# Shaping a nanobody against excinuclease ABC subunit C

The target is a sequence from excinuclease ABC subunit C of Flavobacteriales: MCYCYILYSKSLNKYYIGHSCENLQERLRRHLSAHNGFTSKVKDWIIVYTEKFCSKAQAYKREREIKAWKSKLKIQKLISEKNRIEHPDL

The starting binder is a nanobody: QVQLQESGGGLVQPGGSLRLSCAASGRILGPITSSWFRQAPGKEREFVATALLNDEEAFYADSVQGRFTVSRDNAKNTVYLQMNSLKPEDTAVYYCAIFALLPGGPLELYWGQGTQVTVSS

Here is the predicted structure of the unmutated complex.
């Protein structure tokens, strides 16, 4: 089982997109302990979105798709639509 | 405005159990992710558990896997952390966090104030 996942940091008000074929808590632990890279800047990352895939290639393709949007609003819309609301006008 | 209130902490002997609650006041359309973190004195805050409501999945830190369970009560707008087989190293202040969709569409992350859990013989 592989995932495309999104983390959110409130202190940065930013999203991070990644993929993993290992359990997500171990992947998150690595992000929080990293000394290099984007996620090493803060320690308040939380998981806000996952998508499951049968293969690493599919998860990586999805990660690249979402990263290519370069749009916080599109990421927010993706997260909102996956968690569909009973009251769209509210 | 939304506020989170944790409850259910306290003093318990090793091997005992506690259930923490995290209740949201105010209007949310739905929690997306419910997370628990903990911080012991002199240590960095660490991840404990996350529940992804839409996928009905949960992820746990290795140190609590098999002992802790996240759940929710939709009728009460409340998230729980059931903690079994408690050990002295589980002693910490436990915080809940909810990433939620609000009326009108914004996504927002809320943190609770924390509840003390003490495991001692």
């Amino acid at each position: 089982m592989c995932y495309c996942y999104i983390l959110y940091s409130k202190s940065l008000n930013k999203y991070y997109i990644g993929h993993s074929c290992e359990n997500l808590q171990e992947r998150l632990r690595r992000h929080l302990s990293a000394h290099n890279g984007f996620t090493s800047k803060v320690k308040d990352w939380i998981i806000v979105y996952t998508e499951k895939f049968c293969s690493k290639a599919q998860a990586y393709k999805r990660e690249r798709e979402i990263k290519a949007w370069k749009s916080k609003l599109k990421i927010q819309k993706l997260i909102s639509e996956k968690n569909r609301i009973e009251h769209p006008d509210l | 405005q939304v506020q989170l209130q944790e409850s259910g902490g306290g003093l318990v002997q090793p091997g005992g159990s506690l259930r923490l609650s995290c209740a949201a006041s105010g209007r949310i359309l739905g929690p997306i992710t419910s997370s628990w973190f903990r911080q012991a004195p002199g240590k960095e805050r660490e991840f404990v558990a996350t529940a992804l409501l839409n996928d009905e999945e949960a992820f746990y830190a290795d140190s609590v896997q098999g002992r802790f369970t996240v759940s929710r009560d939709n009728a009460k707008n409340t998230v729980y952390l059931q903690m079994n087989s408690l050990k002295p190293e589980d002693t910490a202040v436990y915080y809940c966090a909810i990433f939620a969709l609000l009326p009108g569409g914004p996504l927002e992350l809320y943190w609770g104030q924390g509840t003390q859990v003490t495991v001692s013989s």

The site centers on the target's strands, which carry Y8, Y15 and I46 through T50. Helical stretches at L24 to L32 and Q76 to N83 flank them, and loops contribute K10, K43, D44 and I85.

All structures and binding changes here come from computer prediction, with nothing measured at the bench. Numbering is sequential along each chain, with no antibody scheme. Each step mutates the binder and is compared with the current lead, at first the starting nanobody.

## The central strands and their borders

The first step pairs D55->E with L109->W. D55 hydrogen-bonds to target T50 and forms a salt bridge with K82, while L109 rests against target Y8, K10 and I46. Predicted affinity is greatly diminished versus the current lead. The model finds no reliable way to dock this variant. Both replacements are larger and may overfill their spots, but either could be responsible.

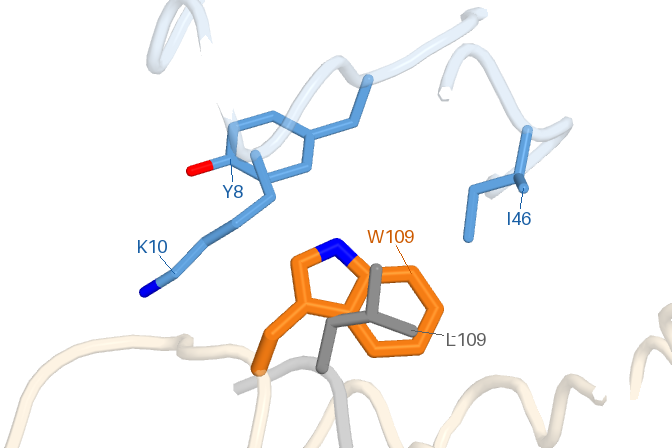
L109->W beside target Y8, K10 and I46, with the old side chain gray, the new one orange and target residues blue. Throughout, dashed lines are the polar contacts of just the one model drawn; only those that persist from model to model count as bonds in the text.

Next come S35->P and F99->Y. S35 only grazes target I46, and F99 lies against target Y8 and V48. With the current lead as the baseline, the pair raises predicted affinity, and both are kept. P35 now presses on target I46, while Y99 holds the old ring contacts and adds a hydrogen bond to target Y15. Some contacts elsewhere go, including one from binder T33 to the target backbone. Better nonpolar packing and a partnered hydroxyl could each help, and the credit cannot be split.

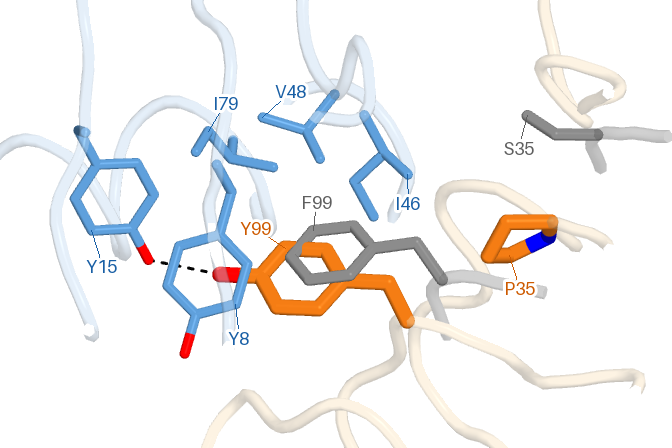
F99->Y and S35->P with target Y8, Y15, I46 and V48.

N54->S shortens a CDR2 residue that hydrogen-bonds to target N83 and the backbone of K82. Were the binder to take it on, the expected result would be about the same binding, so the lead stays. Serine hardly reaches either residue, which suggests those bonds are worth little, perhaps because water serves equally well.

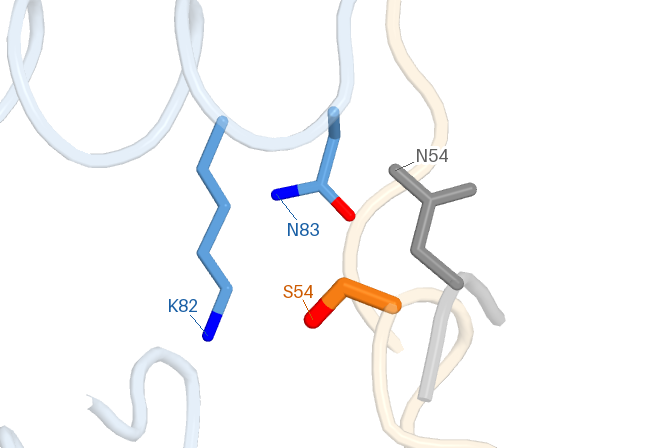
N54->S near target K82 and N83.

R27->L removes a positive charge from CDR1, where the arginine just brushes target D89. For this variant, the interface is predicted to bind far worse. No dependable complex emerges. Attraction to the target's acidic tail or an effect on loop shape might be involved, but so faint a contact does not explain the size of the loss.

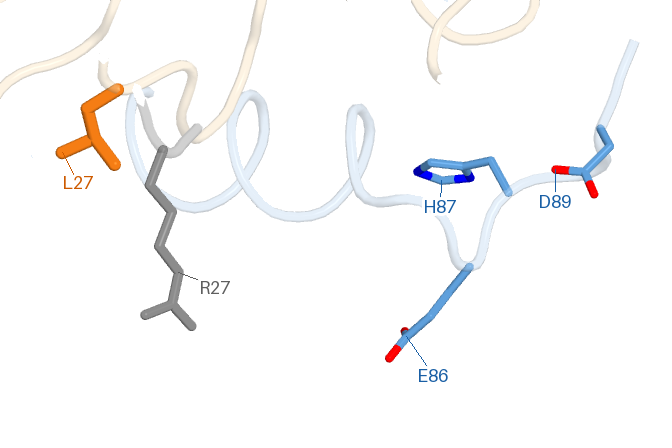
R27->L near target E86, H87 and D89.

Y99->V replaces the ring that touches target Y8 and V48 and bonds to Y15. When you put it into the binder, predicted affinity falls. Valine contacts target I46 instead, and the nanobody settles in a different position. A short side chain apparently cannot span this patch as an aromatic ring does.

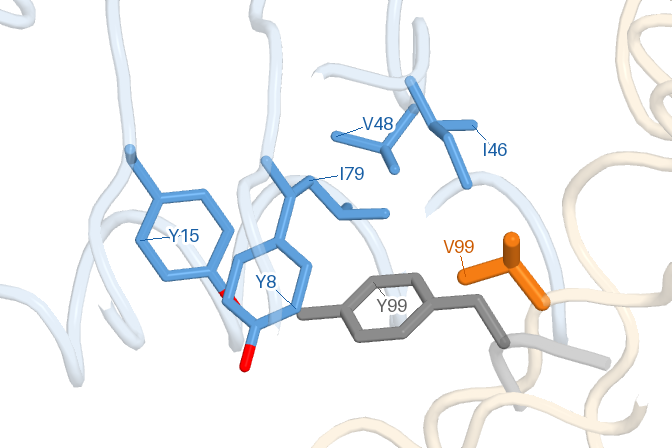
Y99->V with target Y8, Y15, I46 and V48.

R27->Y tries a ring in place of the arginine at the edge of target D89. The variant shows a large loss in predicted affinity. Again the docking is uncertain. Two quite different neutral residues now fare alike, pointing to something particular about arginine, though the contacts do not reveal what.

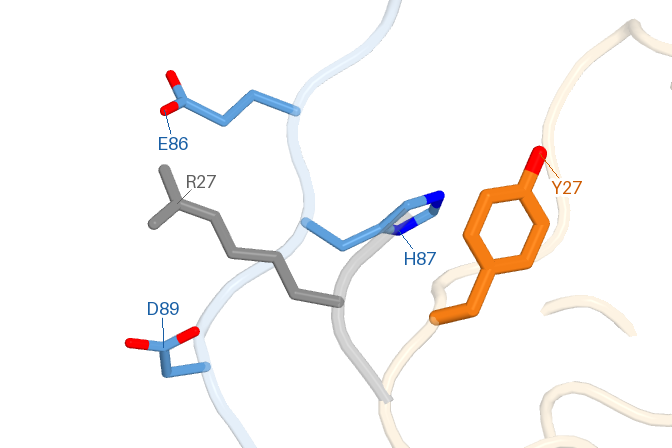
R27->Y, overlaid on the earlier design's pose, near target E86, H87 and D89.

## CDR3 and the surface around target K10

Y99->D and L109->Y come together, changing the ring beside target Y8, Y15 and V48 and the leucine against target K10. Predicted affinity is sharply reduced from the current lead. The model cannot place the binder with confidence. Burying a carboxylate on a largely nonpolar patch is probably costly, although the added bulk at 109 may also contribute.

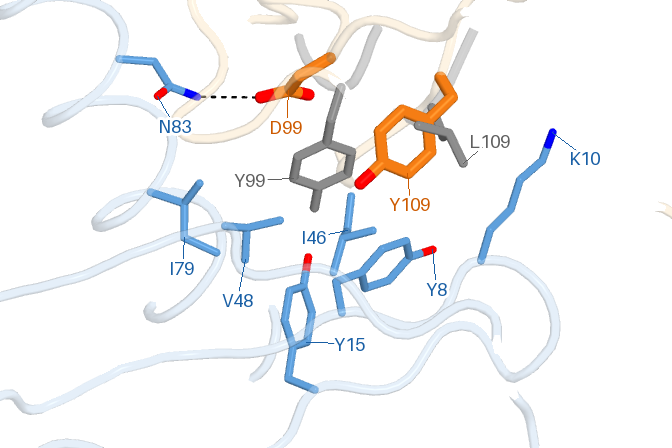
Y99->D and L109->Y with target Y8, K10, Y15 and V48.

L101->P alters a CDR3 residue that only skims target S80 and R84. Measured against the lead in the model, it lowers predicted affinity. Proline makes no lasting contact, and binder E46 and F47 lose their hold on target K43. With so little direct contact at stake, the likelier cause is proline's constraint on the loop backbone.

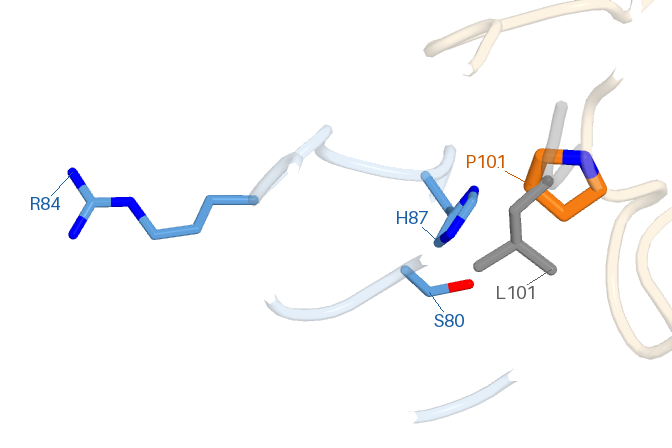
L101->P near target S80, R84 and H87.

The next step combines P31->Y, T33->L and L109->R. P31 leans on target I85, T33 lightly meets target I46 through V48, and L109 touches target K10. Adopting all three would bring a predicted loss of binding. L33 gains packing against target I46 and V48, and R109 forms a salt bridge with target D44. However, the binder moves, and Y99 loses its bond to target Y15. The new contacts may come at the expense of a better overall fit.

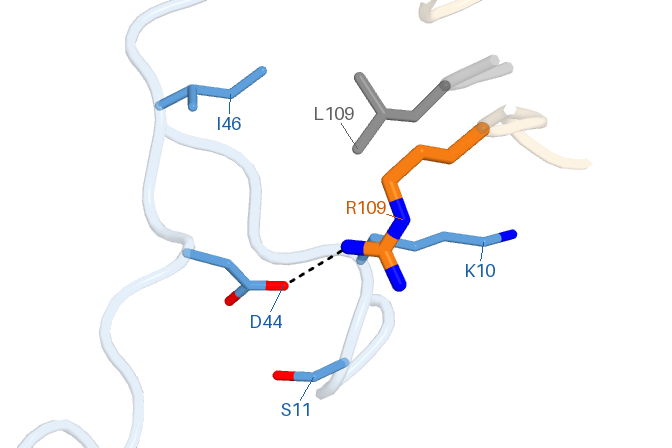
L109->R with target K10, D44 and I46.

E108->D shortens an acidic side chain that forms a salt bridge with target K10. The resulting interface is predicted to bind better, and this becomes the current lead. The same salt bridge remains, so the contacts offer no clear explanation. Aspartate has one fewer rotatable bond and may give up less freedom on pairing with the lysine.

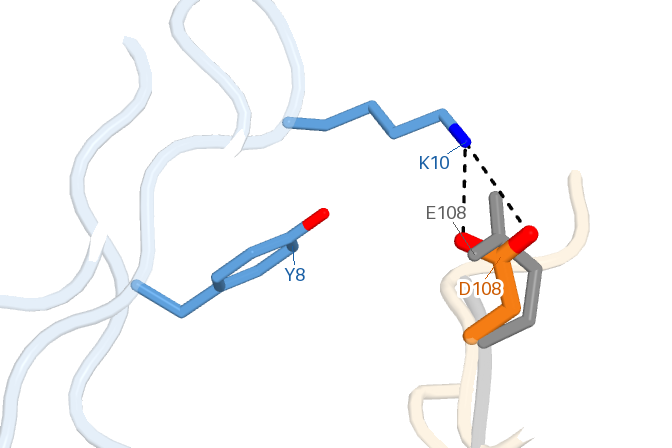
E108->D with target Y8 and K10.

L107->V trims the leucine nestled against target Q76 and I79. With valine in the binder, predicted affinity drops steeply. No convincing bound arrangement is found. Valine is shorter and branches right next to the backbone, so it probably cannot reach the helix as leucine does.

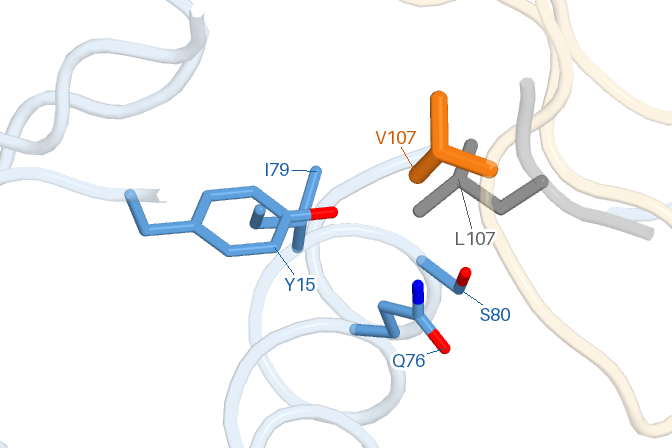
L107->V, overlaid on the earlier design's pose, with target Y15, Q76, I79 and S80.

## CDR1, CDR2 and the flanking helices

L29->W arrives with F59->L. L29 brushes the target loop around I85, while F59 sits among target L24, Q25, L28 and I47. The pair gives a large predicted loss in affinity. W29 reaches target E86, but L59 lets go of target L24 and L28. Underfilling that hydrophobic patch is a plausible cause, though the tryptophan may share the blame.

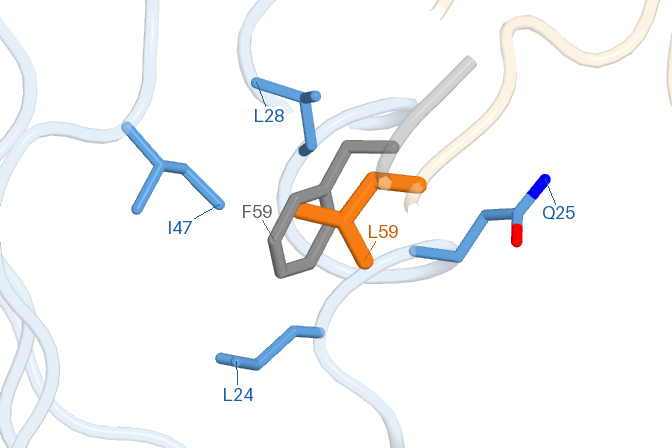
F59->L with target L24, Q25, L28 and I47.

N54->A, E57->L and A58->T all fall in CDR2. N54 bonds to the backbone of target K82, while E57 and A58 have only glancing contact with target T50 and Q25, respectively. Predicted affinity is improved over the current lead, and all three carry forward. A54 touches target N83 without the hydrogen bond, L57 has no persistent partner, and T58 stays at the edge of target Q25. These contacts do not account for the gain, but they fit the earlier hint that the bond from 54 is dispensable.

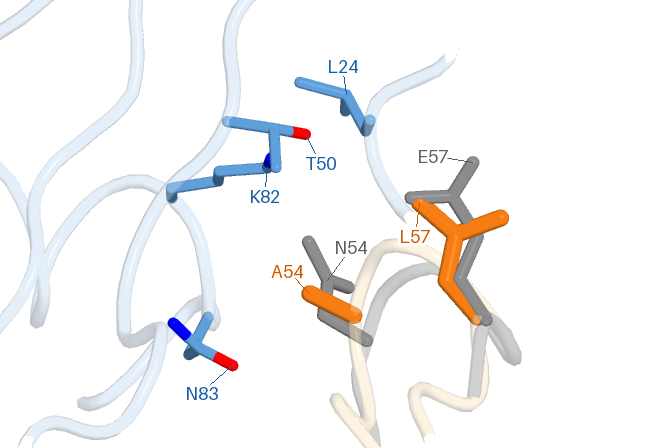
N54->A and E57->L with target L24, T50, K82 and N83.

P31->I replaces a CDR1 proline that now just grazes target N83. Relative to the current lead, it raises predicted affinity and is kept. Isoleucine makes only faint contact with target N83 and I85, while binder L107 gains a backbone hydrogen bond to target Q76. The benefit may be indirect, with the loops settling differently once the proline is gone.

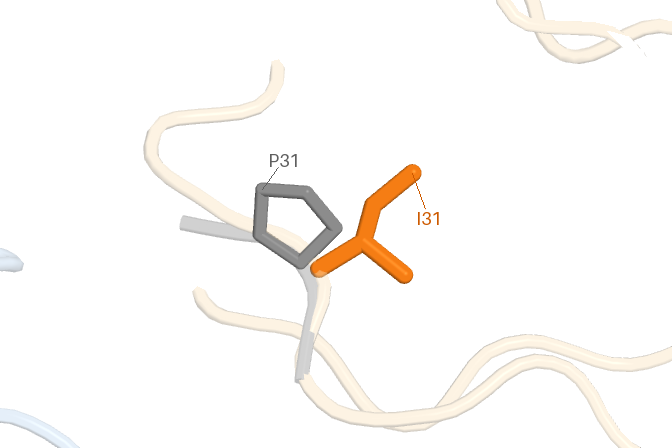
P31->I, with no target residue close enough to be drawn.

I32->L, T33->Q and D108->L are tried together. I32 fits against target V48, I79 and N83, T33 skims target I46 through V48, and D108 pairs with target K10. Were the binder to take these on, it would be expected to bind far more weakly. Q33 gains a hydrogen bond to the backbone of target I47, but L32 loses target V48 and L108 loses the salt bridge. Either loss could outweigh the new bond.

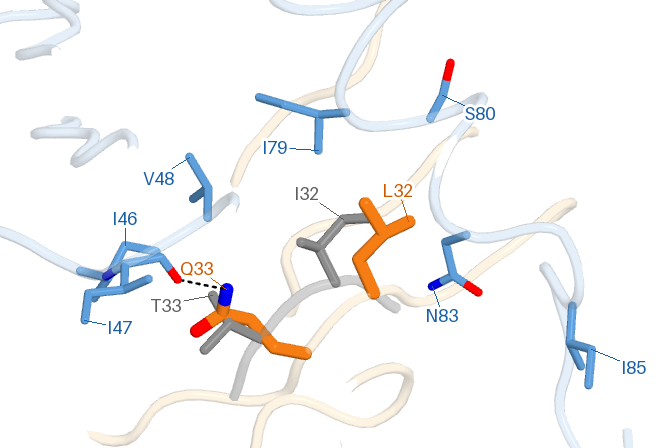
I32->L and T33->Q with target I46, I47, V48, I79 and N83.

G30->P, A54->V and G105->L each enlarge a small residue. G30 and A54 lie at the fringes of target I85 and N83, and G105 has no regular partner. This variant's interface is predicted to bind worse. V54 sits more firmly against target N83, P30 brushes target D89, and L105 still finds nothing. Binder L107 loses its bond to target Q76. Replacing two glycines may restrict loop shapes the interface needs, though no mutation is isolated.

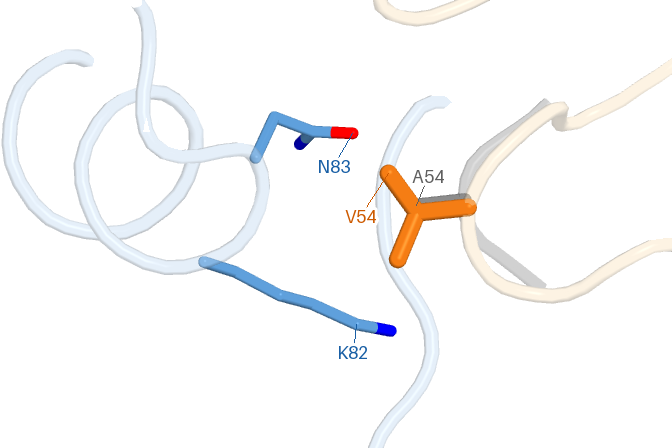
A54->V beside target K82 and N83.

I32->T puts a hydroxyl where isoleucine meets target V48, I79 and N83. When you make this swap, predicted affinity declines. Threonine keeps all three neighbors, so the difference probably lies in the quality of the contact: it offers less nonpolar surface and brings a polar group between two hydrophobic side chains.

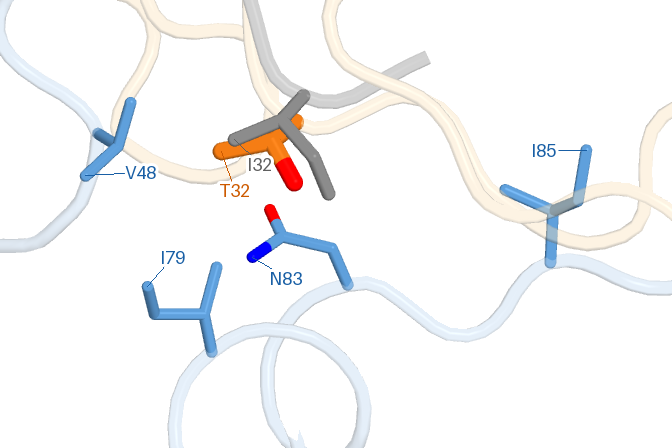
I32->T with target V48, I79, N83 and I85.

I31->A is paired with F59->W. I31 lightly touches target N83 and I85, and F59 fills the patch at target L24, Q25, L28 and I47. The outcome is a large drop in predicted affinity. W59 keeps the same neighbors, yet binder L52, L101 and L107 lose contacts with target I47, I85 and Q76, respectively. The larger ring may prop the interface open, or alanine may undo what isoleucine gained.

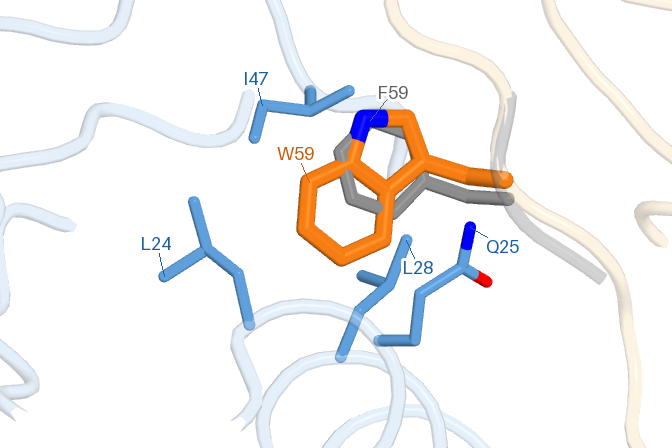
F59->W with target L24, Q25, L28 and I47.

## Between target Q76 and K10

L29->E, L107->I and L109->A replace three leucines. L29 grazes target I85 and P88, L107 holds target Q76 and I79, and L109 rests on target K10. Predicted affinity is diminished versus the current lead. E29 drifts out of contact, A109 stays by target K10, and I107 leaves the helix for target Y8, Y15 and K10. The binder repositions, and Y99 loses target Y15 and V48. Together with the valine result, this suggests that branching near the backbone suits 107 poorly, though the other mutations may matter too.

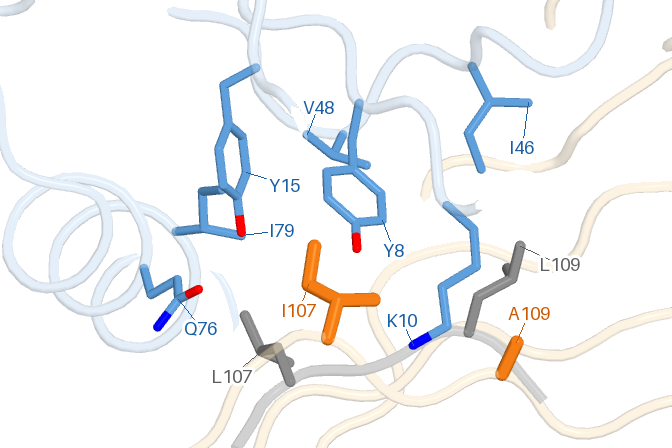
L107->I and L109->A with target Y8, K10, Y15, Q76 and I79.

## What this target wants

The best design carries P31->I, S35->P, N54->A, E57->L, A58->T, F99->Y and E108->D. It has a confidently modelled interface and is predicted to bind far better than the starting nanobody.

Its sequence is: QVQLQESGGGLVQPGGSLRLSCAASGRILGIITSPWFRQAPGKEREFVATALLADELTFYADSVQGRFTVSRDNAKNTVYLQMNSLKPEDTAVYYCAIYALLPGGPLDLYWGQGTQVTVSS

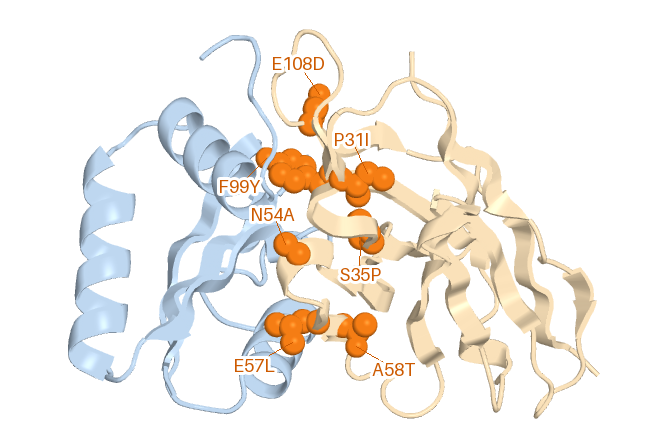
The whole final complex, with the target pale blue, the binder pale orange and side chains that differ from the start as orange spheres.

The predictions favor a closely fitted hydrophobic center. Binder position 99 suits an aromatic ring over target Y8 and V48, with tyrosine also reaching target Y15. Position 32 prefers isoleucine between target V48 and I79, and 107 prefers leucine against target Q76 and I79. Proline at 35 covers target I46, and phenylalanine at 59 fits beside target L24 and L28, although the evidence for both comes from combined mutations.

Around that center, the favored design places short acidic side chains opposite lysines: binder D108 with target K10, and binder D55 with target K82. It also favors isoleucine over proline at 31 and keeps arginine at 27, for reasons the contacts leave unclear. Position 54 can be small and needs no hydrogen bond.

The predictions argue against shrinking 99 or 107, making 32 polar, or putting proline at 101. Bulky residues at 109 also warrant caution, though none was tried alone. Above all, they favor preserving the central fit, since variants that gain a salt bridge or hydrogen bond while disturbing it still come out behind.